# A nanobody against a phage ABA sandwich domain

The surface this nanobody covers is made of one side of a helix, the loop that follows it, and two short strands joined by a turn. It belongs to a phage ABA sandwich domain-containing protein from Planctomycetota.

Target sequence: MSLAFAIDQLYASGWEAIEPKDCQWFDDGRAFPSVHRVSEEFHIAGYTLVIKSVQLFDCYRAEWHDENGVATGAVVGSSECEAAVYALAQLRRNV

Starting nanobody: EVQLVESGGGVVQPGGSLRLSCVASRIGYTLGSVAWYRQTPGNQRDWLATIFRSGATRYADSVKGRFTVSRDNAKNTVYLQMNSLRPEDTALYYCRDLRKNYWGQGTLVTVSS

The predicted pose of the binder on its target:
Amino acid sequence: MSLAFAIDQLYASGWEAIEPKDCQWFDDGRAFPSVHRVSEEFHIAGYTLVIKSVQLFDCYRAEWHDENGVATGAVVGSSECEAAVYALAQLRRNV
Amino acid sequence: EVQLVESGGGVVQPGGSLRLSCVASRIGYTLGSVAWYRQTPGNQRDWLATIFRSGATRYADSVKGRFTVSRDNAKNTVYLQMNSLRPEDTALYYCRDLRKNYWGQGTLVTVSS
Repeated sequence: MSLAFAIDQLYASGWEAIEPKDCQWFDDGRAFPSVHRVSEEFHIAGYTLVIKSVQLFDCYRAEWHDENGVATGAVVGSSECEAAVYALAQLRRNV
Repeated sequence: EVQLVESGGGVVQPGGSLRLSCVASRIGYTLGSVAWYRQTPGNQRDWLATIFRSGATRYADSVKGRFTVSRDNAKNTVYLQMNSLRPEDTALYYCRDLRKNYWGQGTLVTVSS
């Protein structure tokens, strides 16, 4: 999986920046949210997002928990940004 | 589905100006954030500028200072004002609705003596 694929999935979920605050830029002109902004969007939706390096597999795991601390989902990406963007796309597609 | 419609392309001499317009094909579809691109034969589409629904703008370095993107939300229209045109600006110009990933068919701009 690539960052480009994660961004495609995020936009397919209906995500829109509306405002460029805390966004990063892909070379095709699309904005995508920073890790900070993704975390804020998870928080607004009632979840806590945690992203950790998994050094054994050279990747990043993004996991989110509901208000009761129950793990609700997880994704893996090759970078922190990729994992965060993909996590948000997954959250939005499941609603 | 919705397509975007670009207009305003044409032939212009170097140093000239053109204003492109971008609208949606469906009445009632409100444009999201809109980006402009251009493409020459055999090349990928190059990003030029983006205007967000908030009105904030961002430009590629190659056009900064010469091109201005704007929107009129009452008319649901996005514009690209192109000034100080050069032969290398000759291309097919596209707008893209970033909210739904809708594209237009393009409008041709030719800059030649």

The target's helix presents Asp8, Tyr11 and Ala12, its loop runs from Gly14 to Pro20, and the strands and turn include Trp25, Asp28, Gly29, Arg30 and Ala31. Numbering is sequential along each chain and follows no antibody scheme. Every residue named here up to 31 is the target's, and every one from 32 onward is the binder's.

All structures and changes in binding are computed, and none is measured in the lab. Each variant adds one mutation to the incumbent, the best design so far, and is compared with it.

## Across the three binding loops

Gly32Lys puts a long, positive side chain into CDR1. The starting design has no reliable placement on the target, so the glycine has no contacts to report. The variant is predicted to bind more weakly and is dropped. Its placement is just as uncertain, leaving no structural explanation.

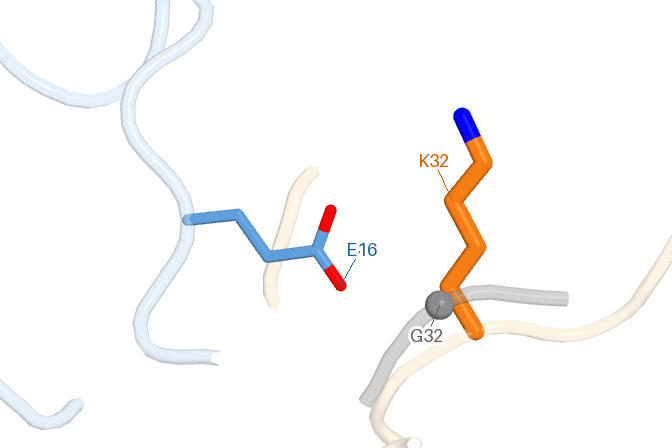
Gly32Lys near target Glu16, with the old side chain in gray, the new one in orange and target residues in blue. Here and below, any dashes link polar atoms that lie close in one sampled model; a bond that most other predictions lack is treated as absent in the text.

Ser54Val exchanges a CDR2 hydroxyl, likewise without a defined partner, for a branched hydrocarbon. The result is a predicted loss, and the starting design stays. The complex remains unsettled, so contacts cannot say why.

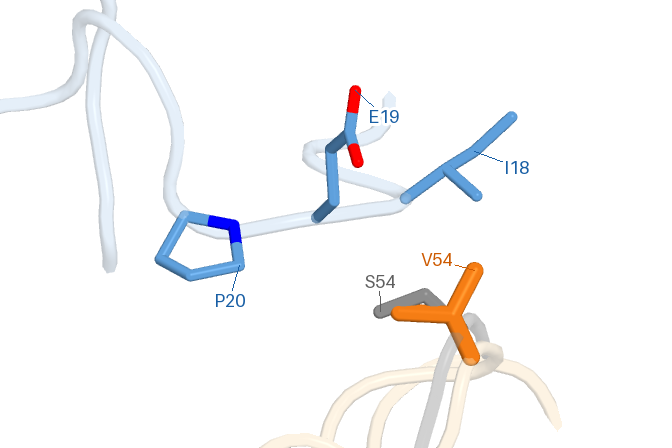
Ser54Val with target Ile18, Glu19 and Pro20.

Leu98Phe introduces an aromatic ring in CDR3, where the leucine has no dependable contacts. This variant is predicted to bind more tightly and becomes the incumbent. The nanobody now takes a defined position, with Phe98 against the target's Tyr11 and Arg30. A flat ring suits both an aromatic neighbor and an arginine's planar tip, and it may provide an anchor.

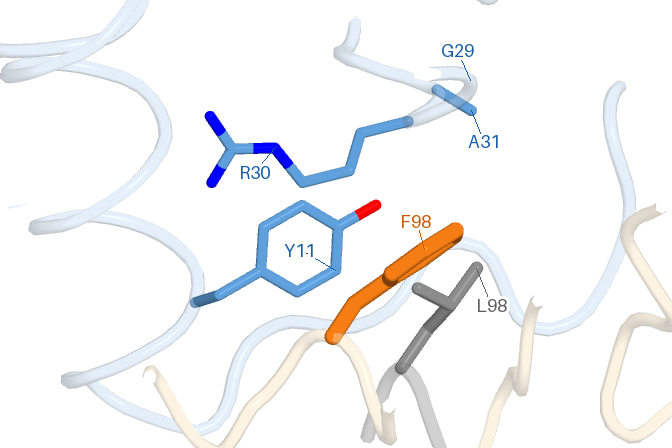
Leu98Phe with target Tyr11, Gly29, Arg30 and Ala31.

Ser33Asp adds a negative charge in CDR1, where the serine only grazes target Glu16 and Ile18. A large predicted gain follows, and the mutation is kept. Asp33 hydrogen-bonds to the backbone of Ala17 and Ile18. A short carboxylate is a good acceptor for exposed backbone NH groups, which apparently outweighs the like charge of nearby Glu16.

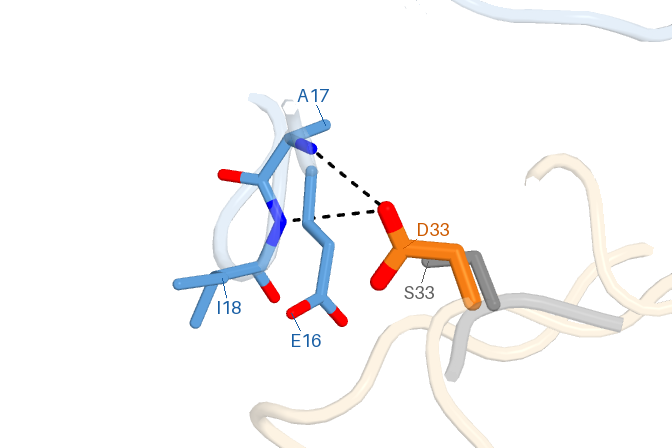
Ser33Asp with target Glu16, Ala17 and Ile18.

## CDR2 beside Trp25 and the target loop

Arg58His shortens a CDR2 side chain that rests on the target's Trp25. Predicted binding is much weaker, so Arg58 stays. Histidine still touches Trp25, and the binder's Arg96 gains contact with Arg30, so the contacts alone do not explain the loss. Possibly the tryptophan ring favors arginine's positive charge over a mostly neutral imidazole.

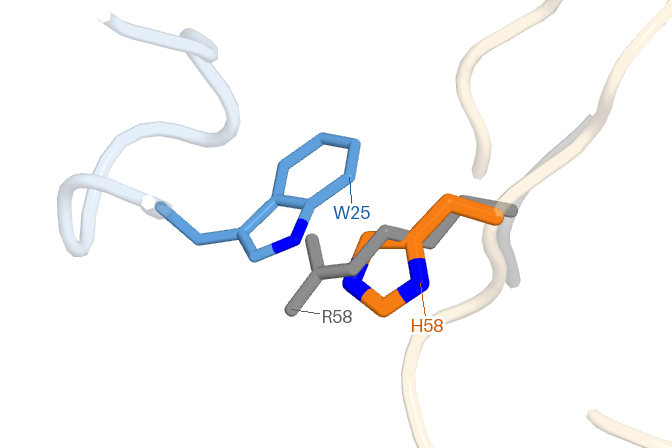
Arg58His with target Trp25.

Phe52Leu replaces a CDR2 ring that contacts target Ala17, Pro20, Trp25 and Ala31. The variant is predicted to bind more tightly and takes over as incumbent. Leucine gives up Ala31, keeps the others and adds Ile18 and Glu19. Elsewhere, the binder's Trp47 meets Asp28, while Thr50 meets Trp25 and hydrogen-bonds to the Gly29 backbone. The smaller side chain probably lets the surfaces settle closer together.

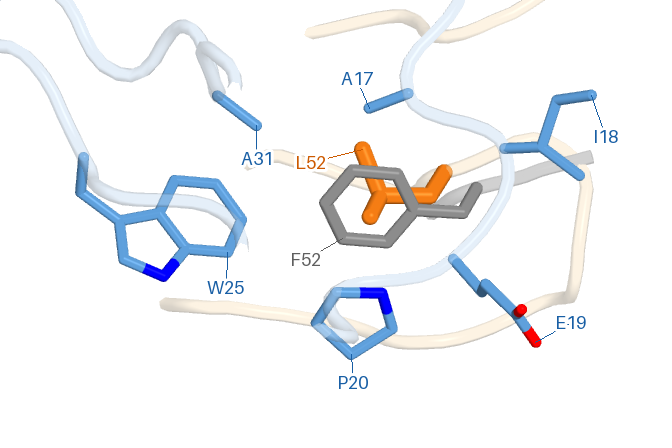
Phe52Leu with target Ala17, Ile18, Glu19, Pro20, Trp25 and Ala31.

Ser54Pro alters a residue that, in the incumbent, touches target Glu19 and hydrogen-bonds to the Ile18 backbone through both its own backbone and its hydroxyl. The predicted loss is large, and serine is retained. Proline, with neither an NH nor a hydroxyl, merely leans on Ile18. Asp33 also loses its bond to Ile18, and Leu52 parts from Ile18 and Glu19. Hydrogen bonding here seems to hold the loops together, and the earlier valine also lacks the hydroxyl.

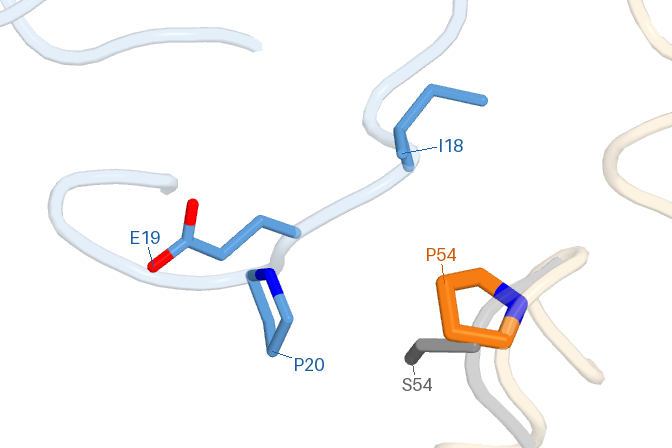
Ser54Pro with target Ile18, Glu19 and Pro20.

## CDR3 near Tyr11 and Arg30

Arg96His changes a CDR3 residue whose positive charge lies close to that of target Arg30. The variant is predicted to bind far more weakly and is set aside. His96 makes no lasting target contact, and the binder's Arg99 loses touch with Gly14. Relieving a repulsion would ordinarily help, so the contacts explain little. Arg96 may support the shape of CDR3 or complement the target's overall negative charge.

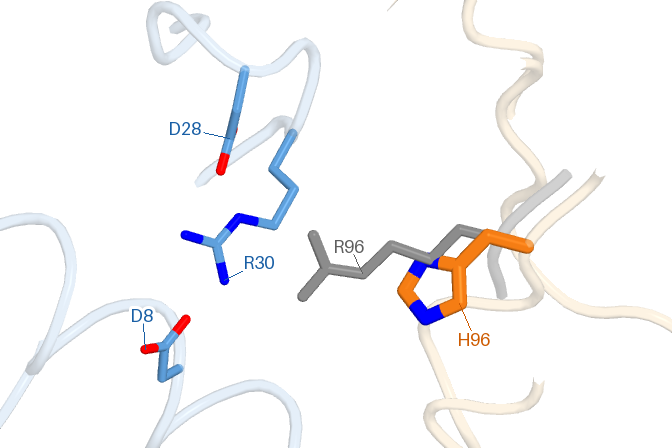
Arg96His with target Asp8, Asp28 and Arg30.

Phe98Ile swaps the ring lying against target Tyr11 and Arg30 for a branched aliphatic group. This brings a large predicted loss, and Phe98 remains. The nanobody no longer has a reliable placement, as was true with leucine here. Together, the two suggest that this patch needs an aromatic face and that hydrophobicity alone is insufficient.

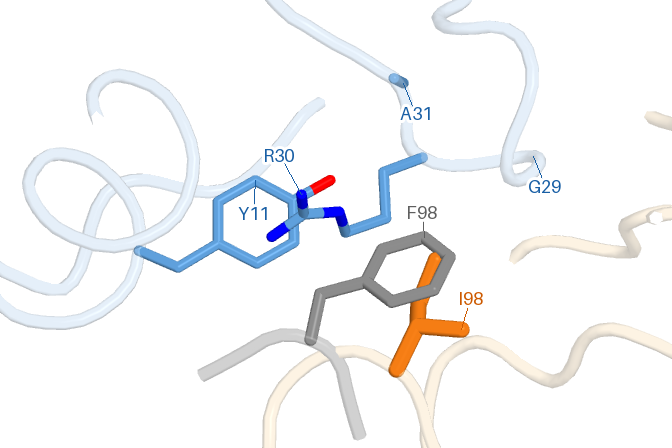
Phe98Ile with target Tyr11, Gly29, Arg30 and Ala31.

## CDR1 and CDR2 along the loop and strands

Thr50Gly removes a CDR2 side chain that touches target Trp25 and hydrogen-bonds to the Gly29 backbone. Binding is predicted to be much weaker, and the incumbent stands. The docking becomes uncertain. Glycine offers neither the methyl nor the hydroxyl and may also loosen the binder's strand, effects this variant cannot separate.

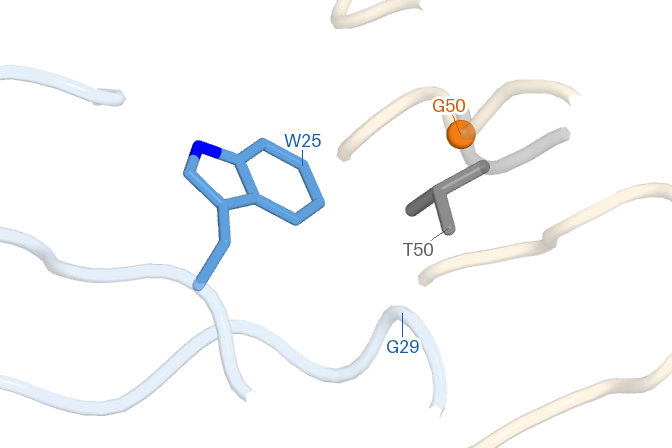
Thr50Gly with target Trp25 and Gly29.

Asp33Met replaces the carboxylate that sits near target Glu16 and bonds to the backbone of Ala17 and Ile18. The outcome is a large predicted loss, so Asp33 stays. No dependable arrangement of the complex remains. Methionine removes the like charge, but it is longer and a poor hydrogen-bond acceptor, which likely matters more.

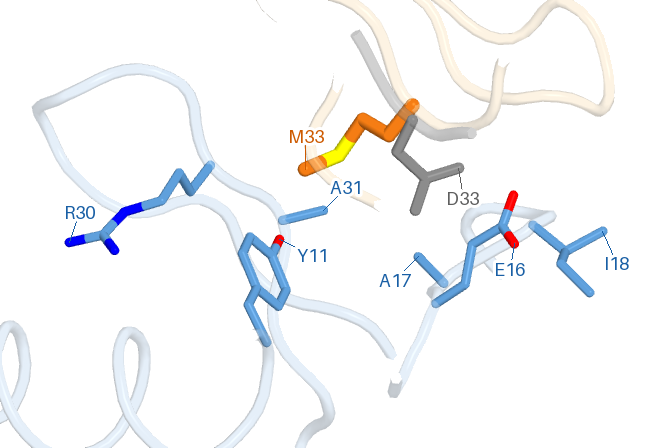
Asp33Met with target Tyr11, Glu16, Ala17, Ile18, Arg30 and Ala31.

Gly32Leu adds bulk where the incumbent only brushes target Glu16. The variant is predicted to bind much more weakly and is discarded. Leu32 does contact Glu16, Ser54 gains packing with Ile18, and Arg96 forms a salt bridge with Asp8. However, Asp33 and the binder's Arg53 lose their hydrogen bonds to the Ile18 backbone, and Arg53 stops packing there. Since lysine also gives a predicted loss, a large side chain may distort CDR1 or shift it against the target.

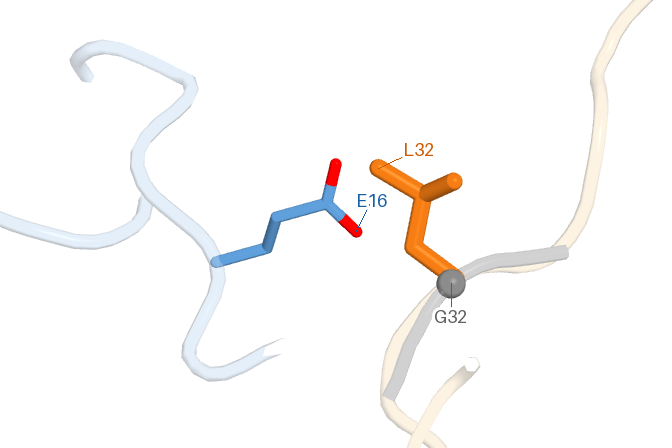
Gly32Leu with target Glu16.

Leu52Pro puts a rigid ring in place of the leucine that contacts Trp25 and the target loop from Ala17 to Pro20. Predicted binding falls sharply, and leucine is kept. The nanobody's position becomes ill defined. Proline has less reach and constrains the backbone, so it probably both underfills the site and bends CDR2.

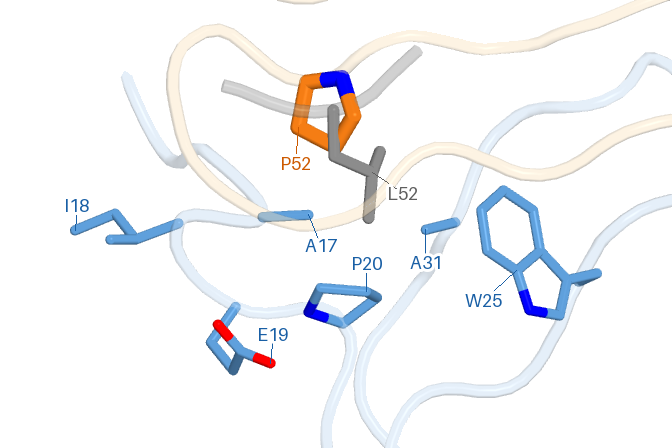
Leu52Pro with target Ala17, Ile18, Glu19, Pro20, Trp25 and Ala31.

Leu52Trp places a broad indole at the same site, between the target loop and Trp25. It too gives a large predicted loss and is not carried forward. Again no reliable complex emerges. Given that leucine is favored over phenylalanine, tryptophan is likely too big.

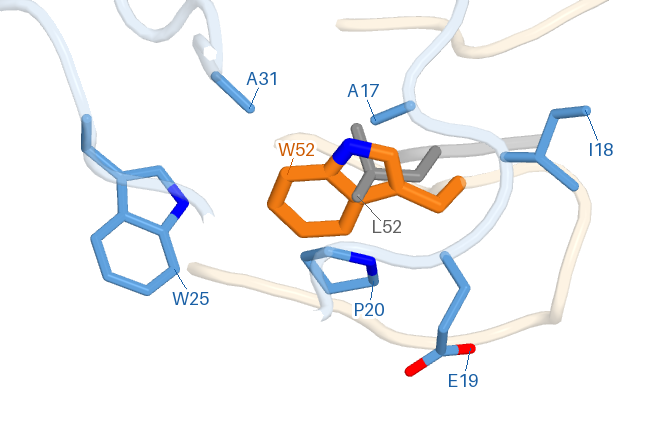
Leu52Trp with target Ala17, Ile18, Glu19, Pro20, Trp25 and Ala31.

Leu52Ile keeps the size of the side chain touching that loop and Trp25 but moves its branch next to the backbone. The variant is predicted to bind far more weakly, leaving the incumbent unchanged. Ile52 retains only Ala17 and Pro20. Arg53 gains packing with Glu16 but loses its packing and backbone bond with Ile18, and Asp33 loses its Ile18 bond too. Shape evidently matters here as well as volume.

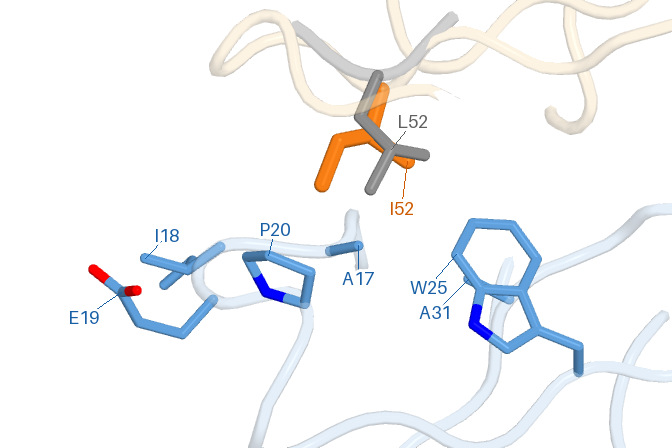
Leu52Ile with target Ala17, Ile18, Glu19, Pro20, Trp25 and Ala31.

Asp33His substitutes an imidazole for the carboxylate bonded to the target's Ala17 and Ile18 backbone, near Glu16. A large predicted loss results, and aspartate stays. The binder has no settled position. Histidine can hydrogen-bond, but comparison with serine and methionine suggests that this site prefers a compact, charged acceptor.

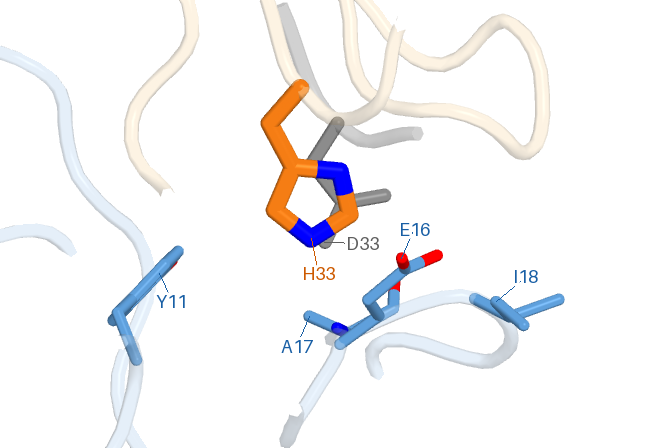
Asp33His with target Tyr11, Glu16, Ala17 and Ile18.

## CDR3 near Gly14 and Glu16

Arg99Gly deletes a CDR3 side chain that lies against target Gly14 and Glu16 and forms a salt bridge with the latter. The variant is predicted to bind more weakly and is not kept. Gly99 only skims Tyr11, and Arg53 loses its backbone bond to Ile18. Ser54 gains packing with Ile18 and Arg96 a salt bridge with Asp28, which may partly offset the missing charge pair.

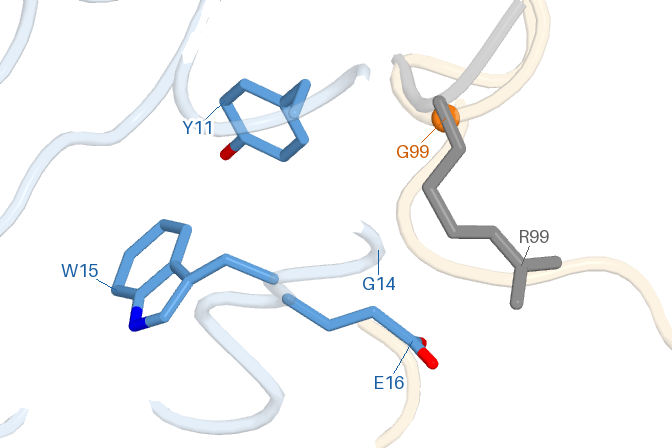
Arg99Gly with target Tyr11, Gly14, Trp15 and Glu16.

## What the target wants from a binder

The best design carries Leu98Phe, Ser33Asp and Phe52Leu. It is predicted to bind much more tightly than the start, with a confidently modelled interface.

Final nanobody: EVQLVESGGGVVQPGGSLRLSCVASRIGYTLGDVAWYRQTPGNQRDWLATILRSGATRYADSVKGRFTVSRDNAKNTVYLQMNSLRPEDTALYYCRDFRKNYWGQGTLVTVSS

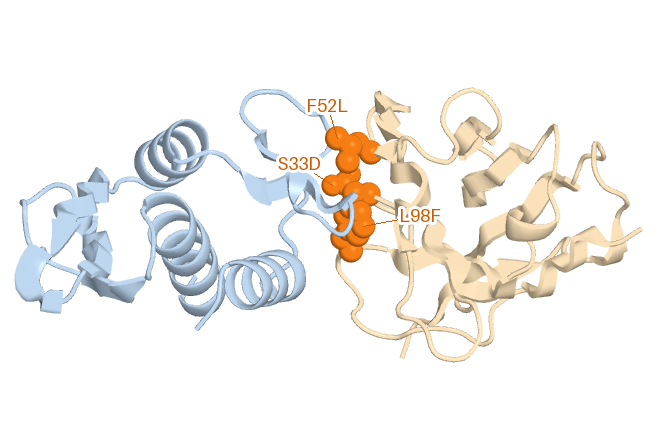
The whole final complex, with the target in pale blue, the binder in pale orange and side chains that differ from the start as orange spheres.

The predictions favor a binder that hydrogen-bonds to the target's backbone at Ala17 and Ile18, using aspartate at 33, serine at 54 and the backbone of Arg53. Around these bonds they favor leucine at 52 between the loop and Trp25, an aromatic ring at 98 against Tyr11 and Arg30, and threonine at 50 reaching Trp25 and Gly29. Arginine is preferred at 58 on Trp25, at 99 beside Glu16 and, for less clear reasons, at 96. The binder's Tyr37 and Trp47 at Asp28, Ala56 at Pro20, and the Arg53 salt bridge to Glu16 also contribute contacts, though no variant tests those positions.

The predictions disfavor bulk at 32, proline at 52 or 54, larger or differently branched side chains at 52, aliphatic ones at 98, and removal of the side chains at 50 or 99. They also caution against replacing a residue merely because it sits near a like charge, or accepting new contacts at the cost of hydrogen bonds to the Ile18 backbone.